The starting design is an 87-residue, four-helix minibinder directed at the outer-membrane lipoprotein LolB from Burkholderiales.

Target sequence: MSGMLARRALLLAAALGLSACALPPRAPDTAGQPYWNGRLGLQVDGDKPQSFSAGFELRGAPQAGELSLYSPLGATLAQLRWAPGMAELQADGQRRQYPSIDALTQEATGTALPLPALFAWLDGQPADVPGWQADLSRIADGRLIARRSAPLPTAELRIVLQLP

Starting binder sequence: MEEAIKLFRRKGKELLRELLELDFEDEEKFEDYMQKEKAFLEEMIKIFRENGLDDEEIERIFEEESRKVFKELGLDFDKYFNFLKSQ

In silico complex, binder last:
């Protein structure tokens, strides 16, 4: 009859997709793992500038993590998972595999996104990513702006955390 | 059940219109929006559960009704995230 919140159950089930045990290390959902949620905005410049905004959940570790994206109205848009040598995109009922999270985000957004670096930046720690500059001055307020100036296209990543 | 879906669409349109006009630099409005989004999701989940839906059914109806709200506002749901992949 009634069940658990679909958003929570979907996140766990999608993270354990087919052959999941062979890709990421086993990732028990423990209190010690990094986790953030909120809203993520991306602007990618170029001949046809593109932008989007989505709800997000980020968990795991820099070398093995998961990013889930949601529509403002609660529908799952995409799930991105990565581990050493592997990345996977689940969207539109399809799974696509890539050699790295950089390759995945390059294809999906037109620019490689430094998702592993978010683990440091959202924790208020600097991380050097070639071509990217992160503004950590507002992280205590749950806000991050990171900009890529090179290589082209330029891009801007904005995060607003859902605070307790 | 029909009333719950109508409520989803009405509140969903209001929420999405607000998001589309939201200025990232207006921090107070942005925080207020995020609280409204959270409240909307929690309210709709509660209502659908009271109507007897399980988690899988709730997920499906959220996607189906979200697509209709996007369409009513002239937005392409499927392109909302994937519009950047073209090379």
């Amino acid at each position: 009859m009634s069940g658990m919140l679909a958003r929570r159950a979907l996140l766990l089930a999608a993270a354990l997709g087919l052959s999941a045990c062979a890709l990421p290390p086993r990732a028990p959902d423990t209190a010690g793992q990094p986790y953030w949620n909120g809203r993520l905005g991306l602007q990618v410049d170029g001949d046809k500038p593109q932008s989007f905004s989505a709800g997000f959940e980020l968990r795991g570790a820099p070398q093995a993590g998961e990013l889930s994206l949601y529509s403002p109205l609660g529908a799952t848009l995409a799930q991105l998972r990565w581990a050493p040598g592997m990345a996977e995109l689940q969207a539109d009922g399809q799974r696509r595999q890539y050699p790295s999270i950089d390759a995945l985000t390059q294809e999906a957004t037109g620019t490689a996104l430094p998702l592993p670096a978010l683990f440091a930046w959202l924790d208020g720690q600097p991380a050097d990513v070639p071509g990217w500059q992160a503004d950590l001055s507002r992280i205590a307020d749950g806000r991050l702006i990171a900009r890529r100036s090179a290589p082209l296209p330029t891009a801007e990543l904005r995060i607003v955390l859902q605070l307790p | 059940m029909e009333e719950a879906i109508k409520l989803f669409r009405r509140k969903g349109k209001e929420l999405l219109r607000e998001l589309l006009e939201l200025d990232f630099e207006d921090e107070e409005k942005f925080e207020d929006y995020m609280q409204k989004e959270k409240a909307f999701l929690e309210e709709m989940i509660k209502i659908f559960r009271e109507n007897g839906l399980d988690d899988e059914e709730i997920e499906r109806i959220f996607e189906e009704e979200s697509r209709k709200v996007f369409k009513e506002l002239g937005l392409d749901f499927d392109k909302y995230f994937n519009f950047l992949k073209s090379q």

All structures and binding outcomes described here are computed predictions, not measurements.

The binder surrounds the target loop at Pro72 and Leu73 with hydrophobic side chains, including Leu15, Phe40, Leu41, Val69 and Phe70. Its Glu25, Glu27 and Glu37 form salt bridges with target arginines, while its fourth helix lies against the target strands bearing Phe52 and Leu77. Each variant is made from, and compared with, the best design so far, called the working design.

## Variant 1: F30W+F83V

The predicted outcome of F30W+F83V is a loss of binding. In binder helix 2, Trp30 keeps target Val160 and adds Arg39. In helix 4, Val83 keeps target Phe52 but trades Gln50 and Ser51 for packing and a backbone hydrogen bond with Thr109, and the binder shifts. Lost aromatic packing may outweigh these gains, though either substitution could be responsible. The starting design is retained.

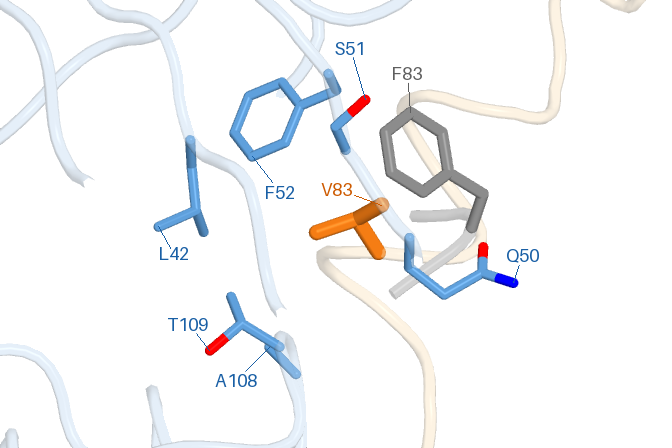
F83V near target Gln50, Phe52 and Thr109, with the old binder overlaid on the new pose (old side chain gray, new orange, target residues blue). In every panel, a dashed line is a polar contact in that particular model; a bond that most other predictions lack is treated as absent in the text.

## Variant 2: K85L

The K85L variant is predicted to be better able to bind the target. In binder helix 4, Lys85 sits near the similarly charged target Arg96, whereas Leu85 rests against target Ala108. Exchanging repulsion for a nonpolar contact plausibly explains the gain, although the binder also repositions and other contacts change. This becomes the working design.

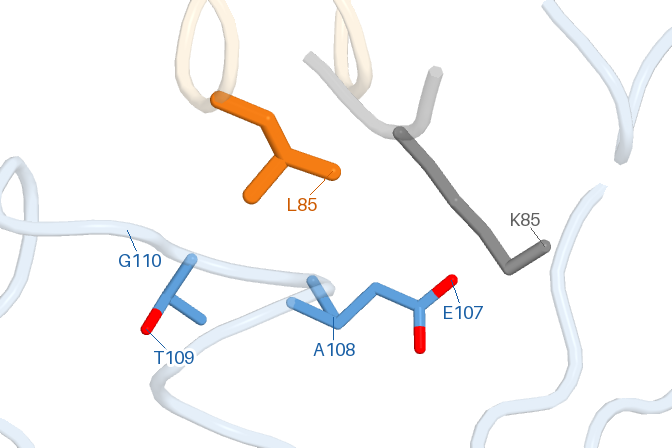
K85L near target Ala108 and Thr109, with the old binder overlaid on the new pose.

## Variant 3: F24W

With F24W, modelled binding is probably indistinguishable from that of the working design. In the binder's first loop, Phe24 contacts target Gly41, Leu42, Gln43 and Ser51, with a backbone hydrogen bond to Arg158. Trp24 instead covers target Arg39 through Gly41, Arg158 and Val160. The binder moves, gaining salt bridges but losing some packing against target Leu73, changes that may cancel. The substitution is not kept.

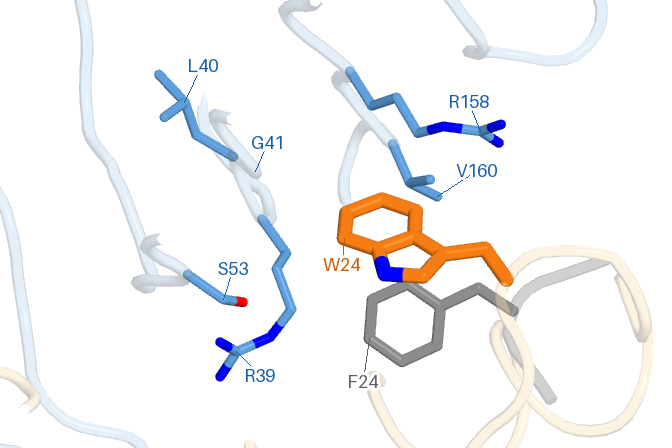
F24W near target Arg39, Arg158 and Val160, with the old binder overlaid on the new pose.

## Variant 4: D23G+E37K

Introducing D23G+E37K is expected to lower binding sharply. Binder loop residue Asp23 only grazes target Gln43, but Glu37 in helix 2 pairs with target Arg39, hydrogen-bonds to Ser53 and contacts Pro72. The variant cannot be placed reliably, so its contacts are unknown. Lysine facing arginine is a likely penalty, and glycine may also loosen the loop. Neither is retained.

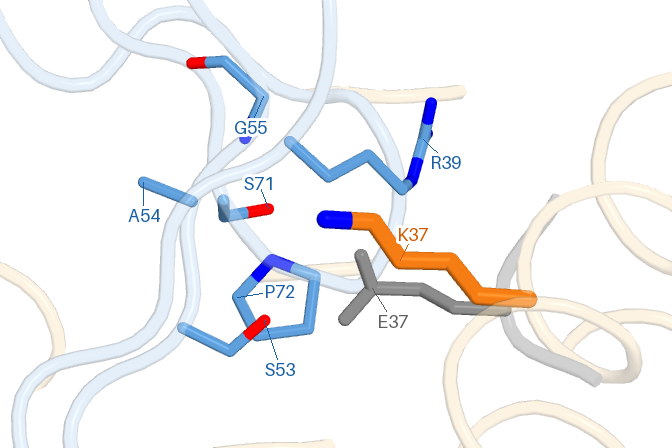
E37K near target Arg39, Ser53 and Pro72, with the variant overlaid on the earlier pose.

## Variant 5: E31V+S66M

For E31V+S66M, computed binding is much lower. In the working design, Glu31 of helix 2 forms a salt bridge with target Arg143, and Ser66 of helix 3 hydrogen-bonds to the backbone of target Leu73. No dependable complex emerges for the variant. Neither new side chain can reproduce those polar interactions, and methionine may crowd the target loop. Both are discarded.

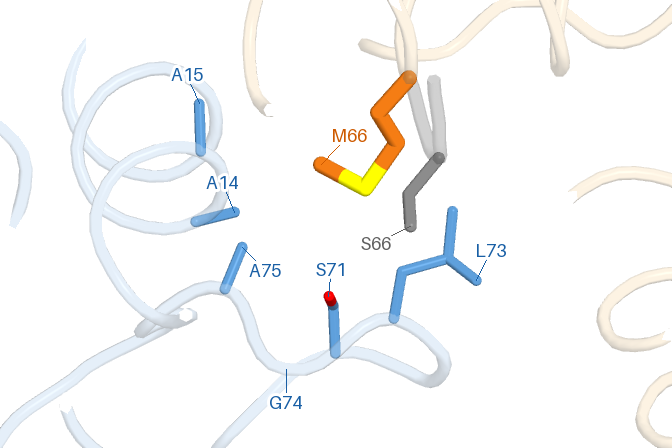
S66M near target Leu73, Gly74 and Ala75.

## Variant 6: L15E+M34E

Swapping in L15E+M34E is predicted to give a far weaker binder. Leu15 in binder helix 1 lies against target Leu73, which Glu15 scarcely reaches. In helix 2, Glu34 contacts target Arg39 as methionine does, without gaining a salt bridge, and the binder shifts. Placing charges at these packed positions is probably costly. The working design stands.

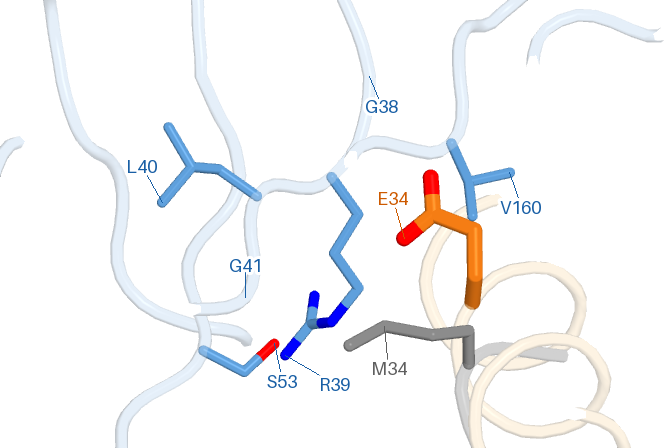
M34E near target Gly38, Arg39 and Val160.

## Variant 7: L19Y+L84F

The modelled outcome of L19Y+L84F is a gain in binding. In binder helix 1, Leu19 touches target Ser53 and Pro72; Tyr19 keeps the proline contact and hydrogen-bonds to target Arg39 and Ser53. In helix 4, Leu84 meets target Leu42 and Phe52, whereas Phe84 reaches a patch comprising target Phe52, Leu69, Ala78, Ala108 and Thr109. The added hydroxyl, the larger hydrophobic surface or both may help, even as the binder resettles and its Phe8 and Leu16 lose contact with the target loop. Both substitutions are carried forward.

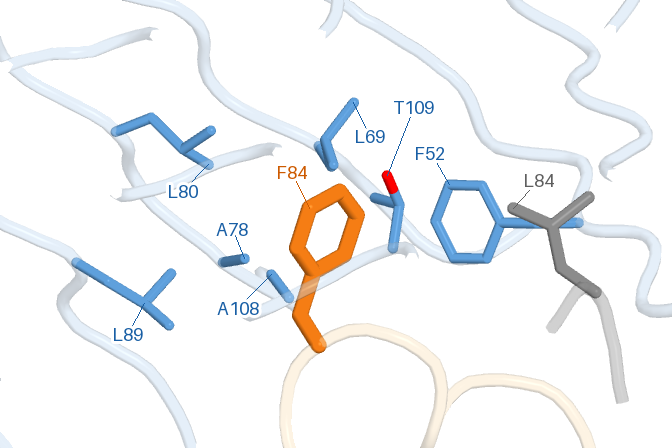
L84F near target Phe52, Leu69 and Ala108, with the old binder overlaid on the new pose.

## Variant 8: F24W+I45E

The F24W+I45E variant is expected to be better able to bind. Binder Phe24, now against target Arg143, Arg158 and Val160, gives way to a tryptophan that leaves Arg143 and extends across target Arg39, Leu40 and Gly41. In binder helix 2, Ile45 only brushes the target, and Glu45 makes no lasting contact. This comparison alone cannot apportion the gain. Both substitutions join the working design.

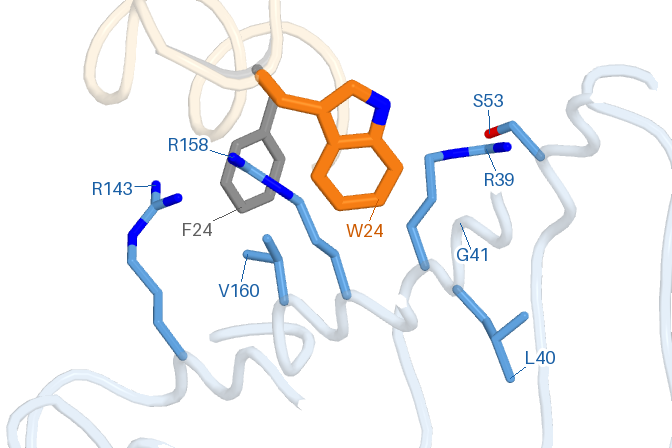
F24W near target Arg39, Gly41, Arg158 and Val160.

## Variant 9: W24F+D55M

With W24F+D55M, predicted binding is looser than in the working design. Binder Phe24 keeps target Arg158 and Val160 but gives up Arg39 through Gly41. In helix 3, Asp55 hardly meets target Leu23, while Met55 contacts target Arg7. That new contact may not offset the smaller ring's reduced reach. Neither substitution is kept.

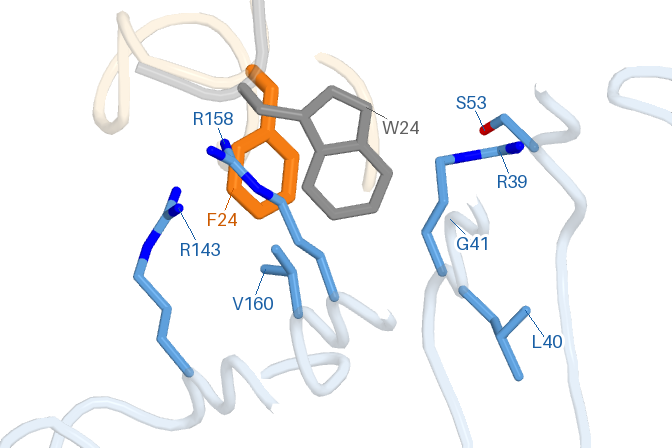
W24F near target Arg39, Arg158 and Val160.

## Variant 10: W24Q

Introducing W24Q is predicted to leave binding essentially intact. Binder Gln24 loses tryptophan's broad packing and only skims target Ser53 and Arg158. Meanwhile, binder Tyr19 exchanges its hydrogen bond to the target Ser53 backbone for one to Arg39. The contacts do not readily explain this tolerance, but an aromatic ring appears dispensable. The working design keeps Trp24.

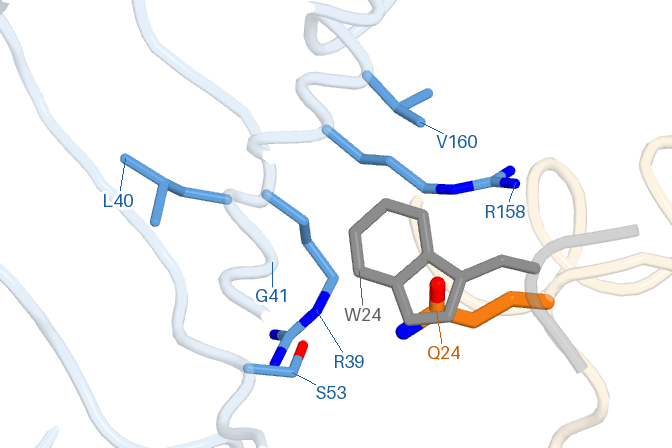
W24Q near target Arg39, Ser53 and Arg158.

## Variant 11: W24F

For W24F alone, computed binding is lower. Binder Phe24 again retains target Arg158 and Val160 while losing Arg39 through Gly41. This isolates a preference for tryptophan over phenylalanine in the present background. Lost packing is an incomplete explanation, since glutamine loses more without penalty and the two rings perform alike in variant 3. Trp24 stays.

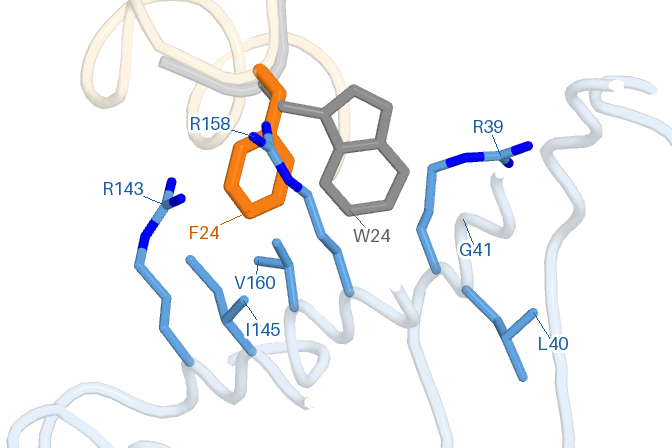
W24F near target Gly41, Ile145, Arg158 and Val160.

## Variant 12: E37F+E45F

Swapping in E37F+E45F is expected to give a much weaker binder. In binder helix 2, Glu37 pairs with target Arg39 and touches Pro72, while Glu45 has no persistent partner. The variant's placement is too uncertain to assign contacts. Loss of the salt bridge would fit both this result and variant 4, though neither isolates it. The pair is rejected.

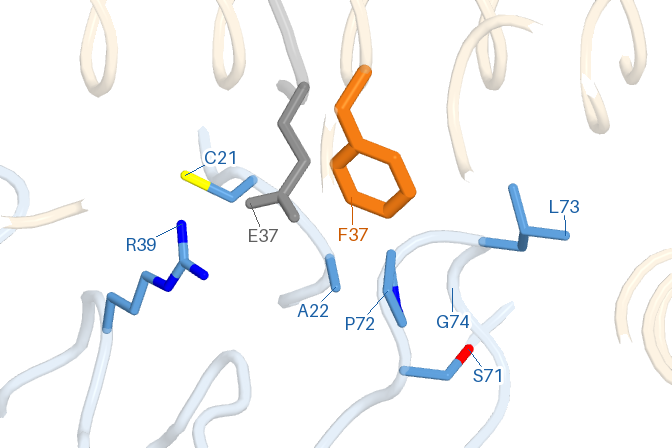
E37F near target Arg39, Pro72 and Leu73.

## Variant 13: E25Y+F84E

The predicted outcome of E25Y+F84E is a loss of binding. In the binder loop, Tyr25 lies against target Arg158 in place of the glutamate's salt bridge. Binder Glu84 abandons the hydrophobic patch around target Phe52 and Leu69 that phenylalanine occupies, presumably because burying a carboxylate there is unfavorable, and the binder shifts. Either substitution could contribute, and neither is retained.

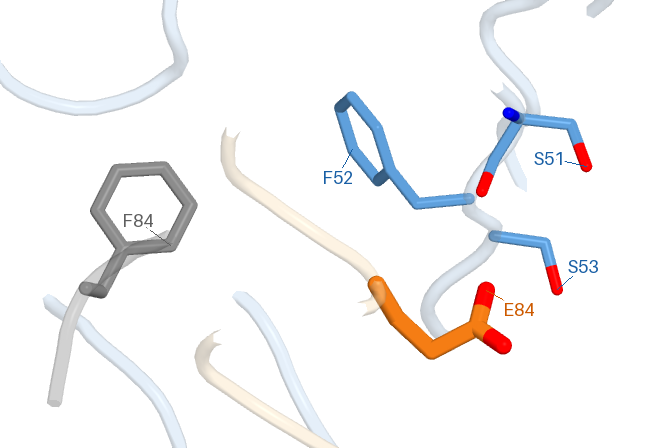
F84E near target Ser51, Phe52 and Ser53, with the old binder overlaid on the new pose.

## Variant 14: Q35Y+V69W

The Q35Y+V69W variant is modelled as far less able to bind. In binder helix 2, Tyr35 loses glutamine's hydrogen bond to the target Leu163 backbone. In helix 3, Trp69 touches target Leu73 as valine does, but its bulk may displace the binder. The pose does change, with binder Trp24 leaving target Arg39, Leu40 and Val160. The working design is unchanged.

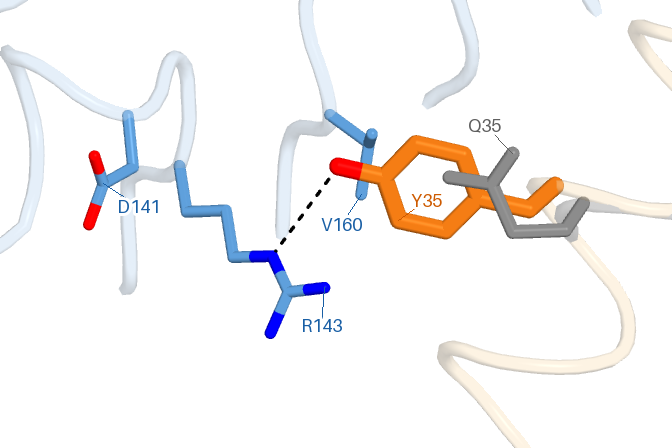
Q35Y near target Asp141, Arg143 and Val160, with the old binder overlaid on the new pose.

## Variant 15: E21R+F30R

With E21R+F30R, binding is expected to be looser. Position 21 in binder helix 1 has no stable target contact before or after. In helix 2, Phe30 rests on target Arg39 and Val160; Arg30 keeps the valine contact but brings positive charge near target Arg143. Repulsion is a plausible cause, and binder Trp24 also loses part of its packing. Neither substitution is adopted.

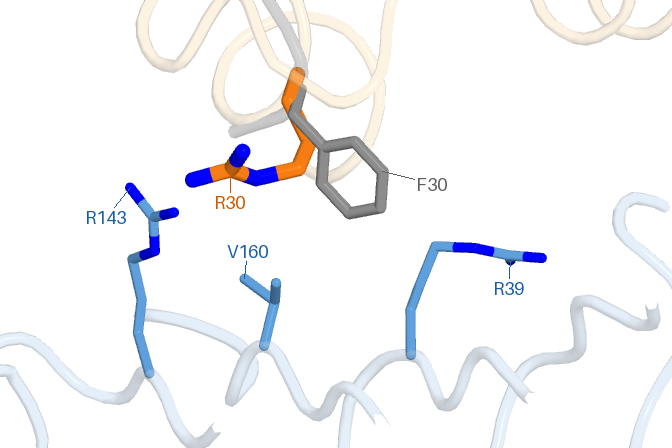
F30R near target Arg39, Arg143 and Val160.

## The resulting design and the target's preferences

The best design is variant 8, which carries L19Y+F24W+I45E+L84F+K85L relative to the start. It is predicted to bind far better than the starting design, with a confidently modelled interface.

Final binder sequence: MEEAIKLFRRKGKELLREYLELDWEDEEKFEDYMQKEKAFLEEMEKIFRENGLDDEEIERIFEEESRKVFKELGLDFDKYFNFFLSQ

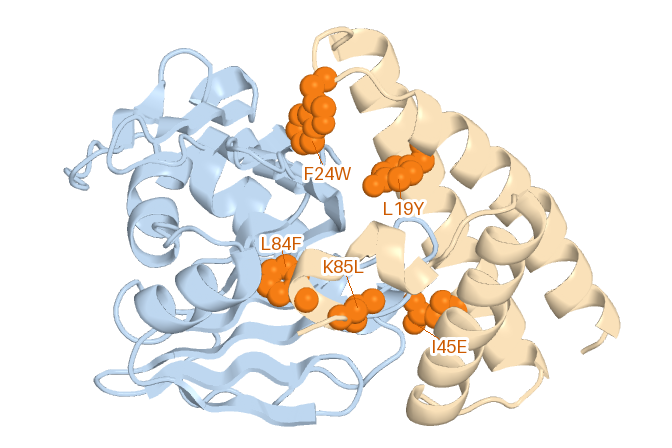
The final complex, with the target pale blue, the binder pale orange and side chains differing from the start as orange spheres.

The predictions favor a binder that encloses target Pro72 and Leu73 with hydrophobic side chains at positions 15, 40, 41, 69 and 70, plus a small hydrogen-bond donor at 66. In helix 4, they favor phenylalanine at 84 for the patch around target Phe52, and leucine over lysine at 85. Along the target's arginine-rich strands, they favor glutamates at binder positions 25, 27, 31 and 37, alongside Tyr19, Phe30 and Met34. Position 24 depends on context: in the final background, tryptophan and glutamine fare similarly and phenylalanine fares worse.

The predictions disfavor positive charge at binder positions 30 and 37, acidic residues at 15, 34 and 84, added bulk at 66 and 69, and removal of the polar contacts at 31, 35 and 37. Only positions 24 and 85 are varied alone, so the other preferences are inferences from paired substitutions and modelled contacts.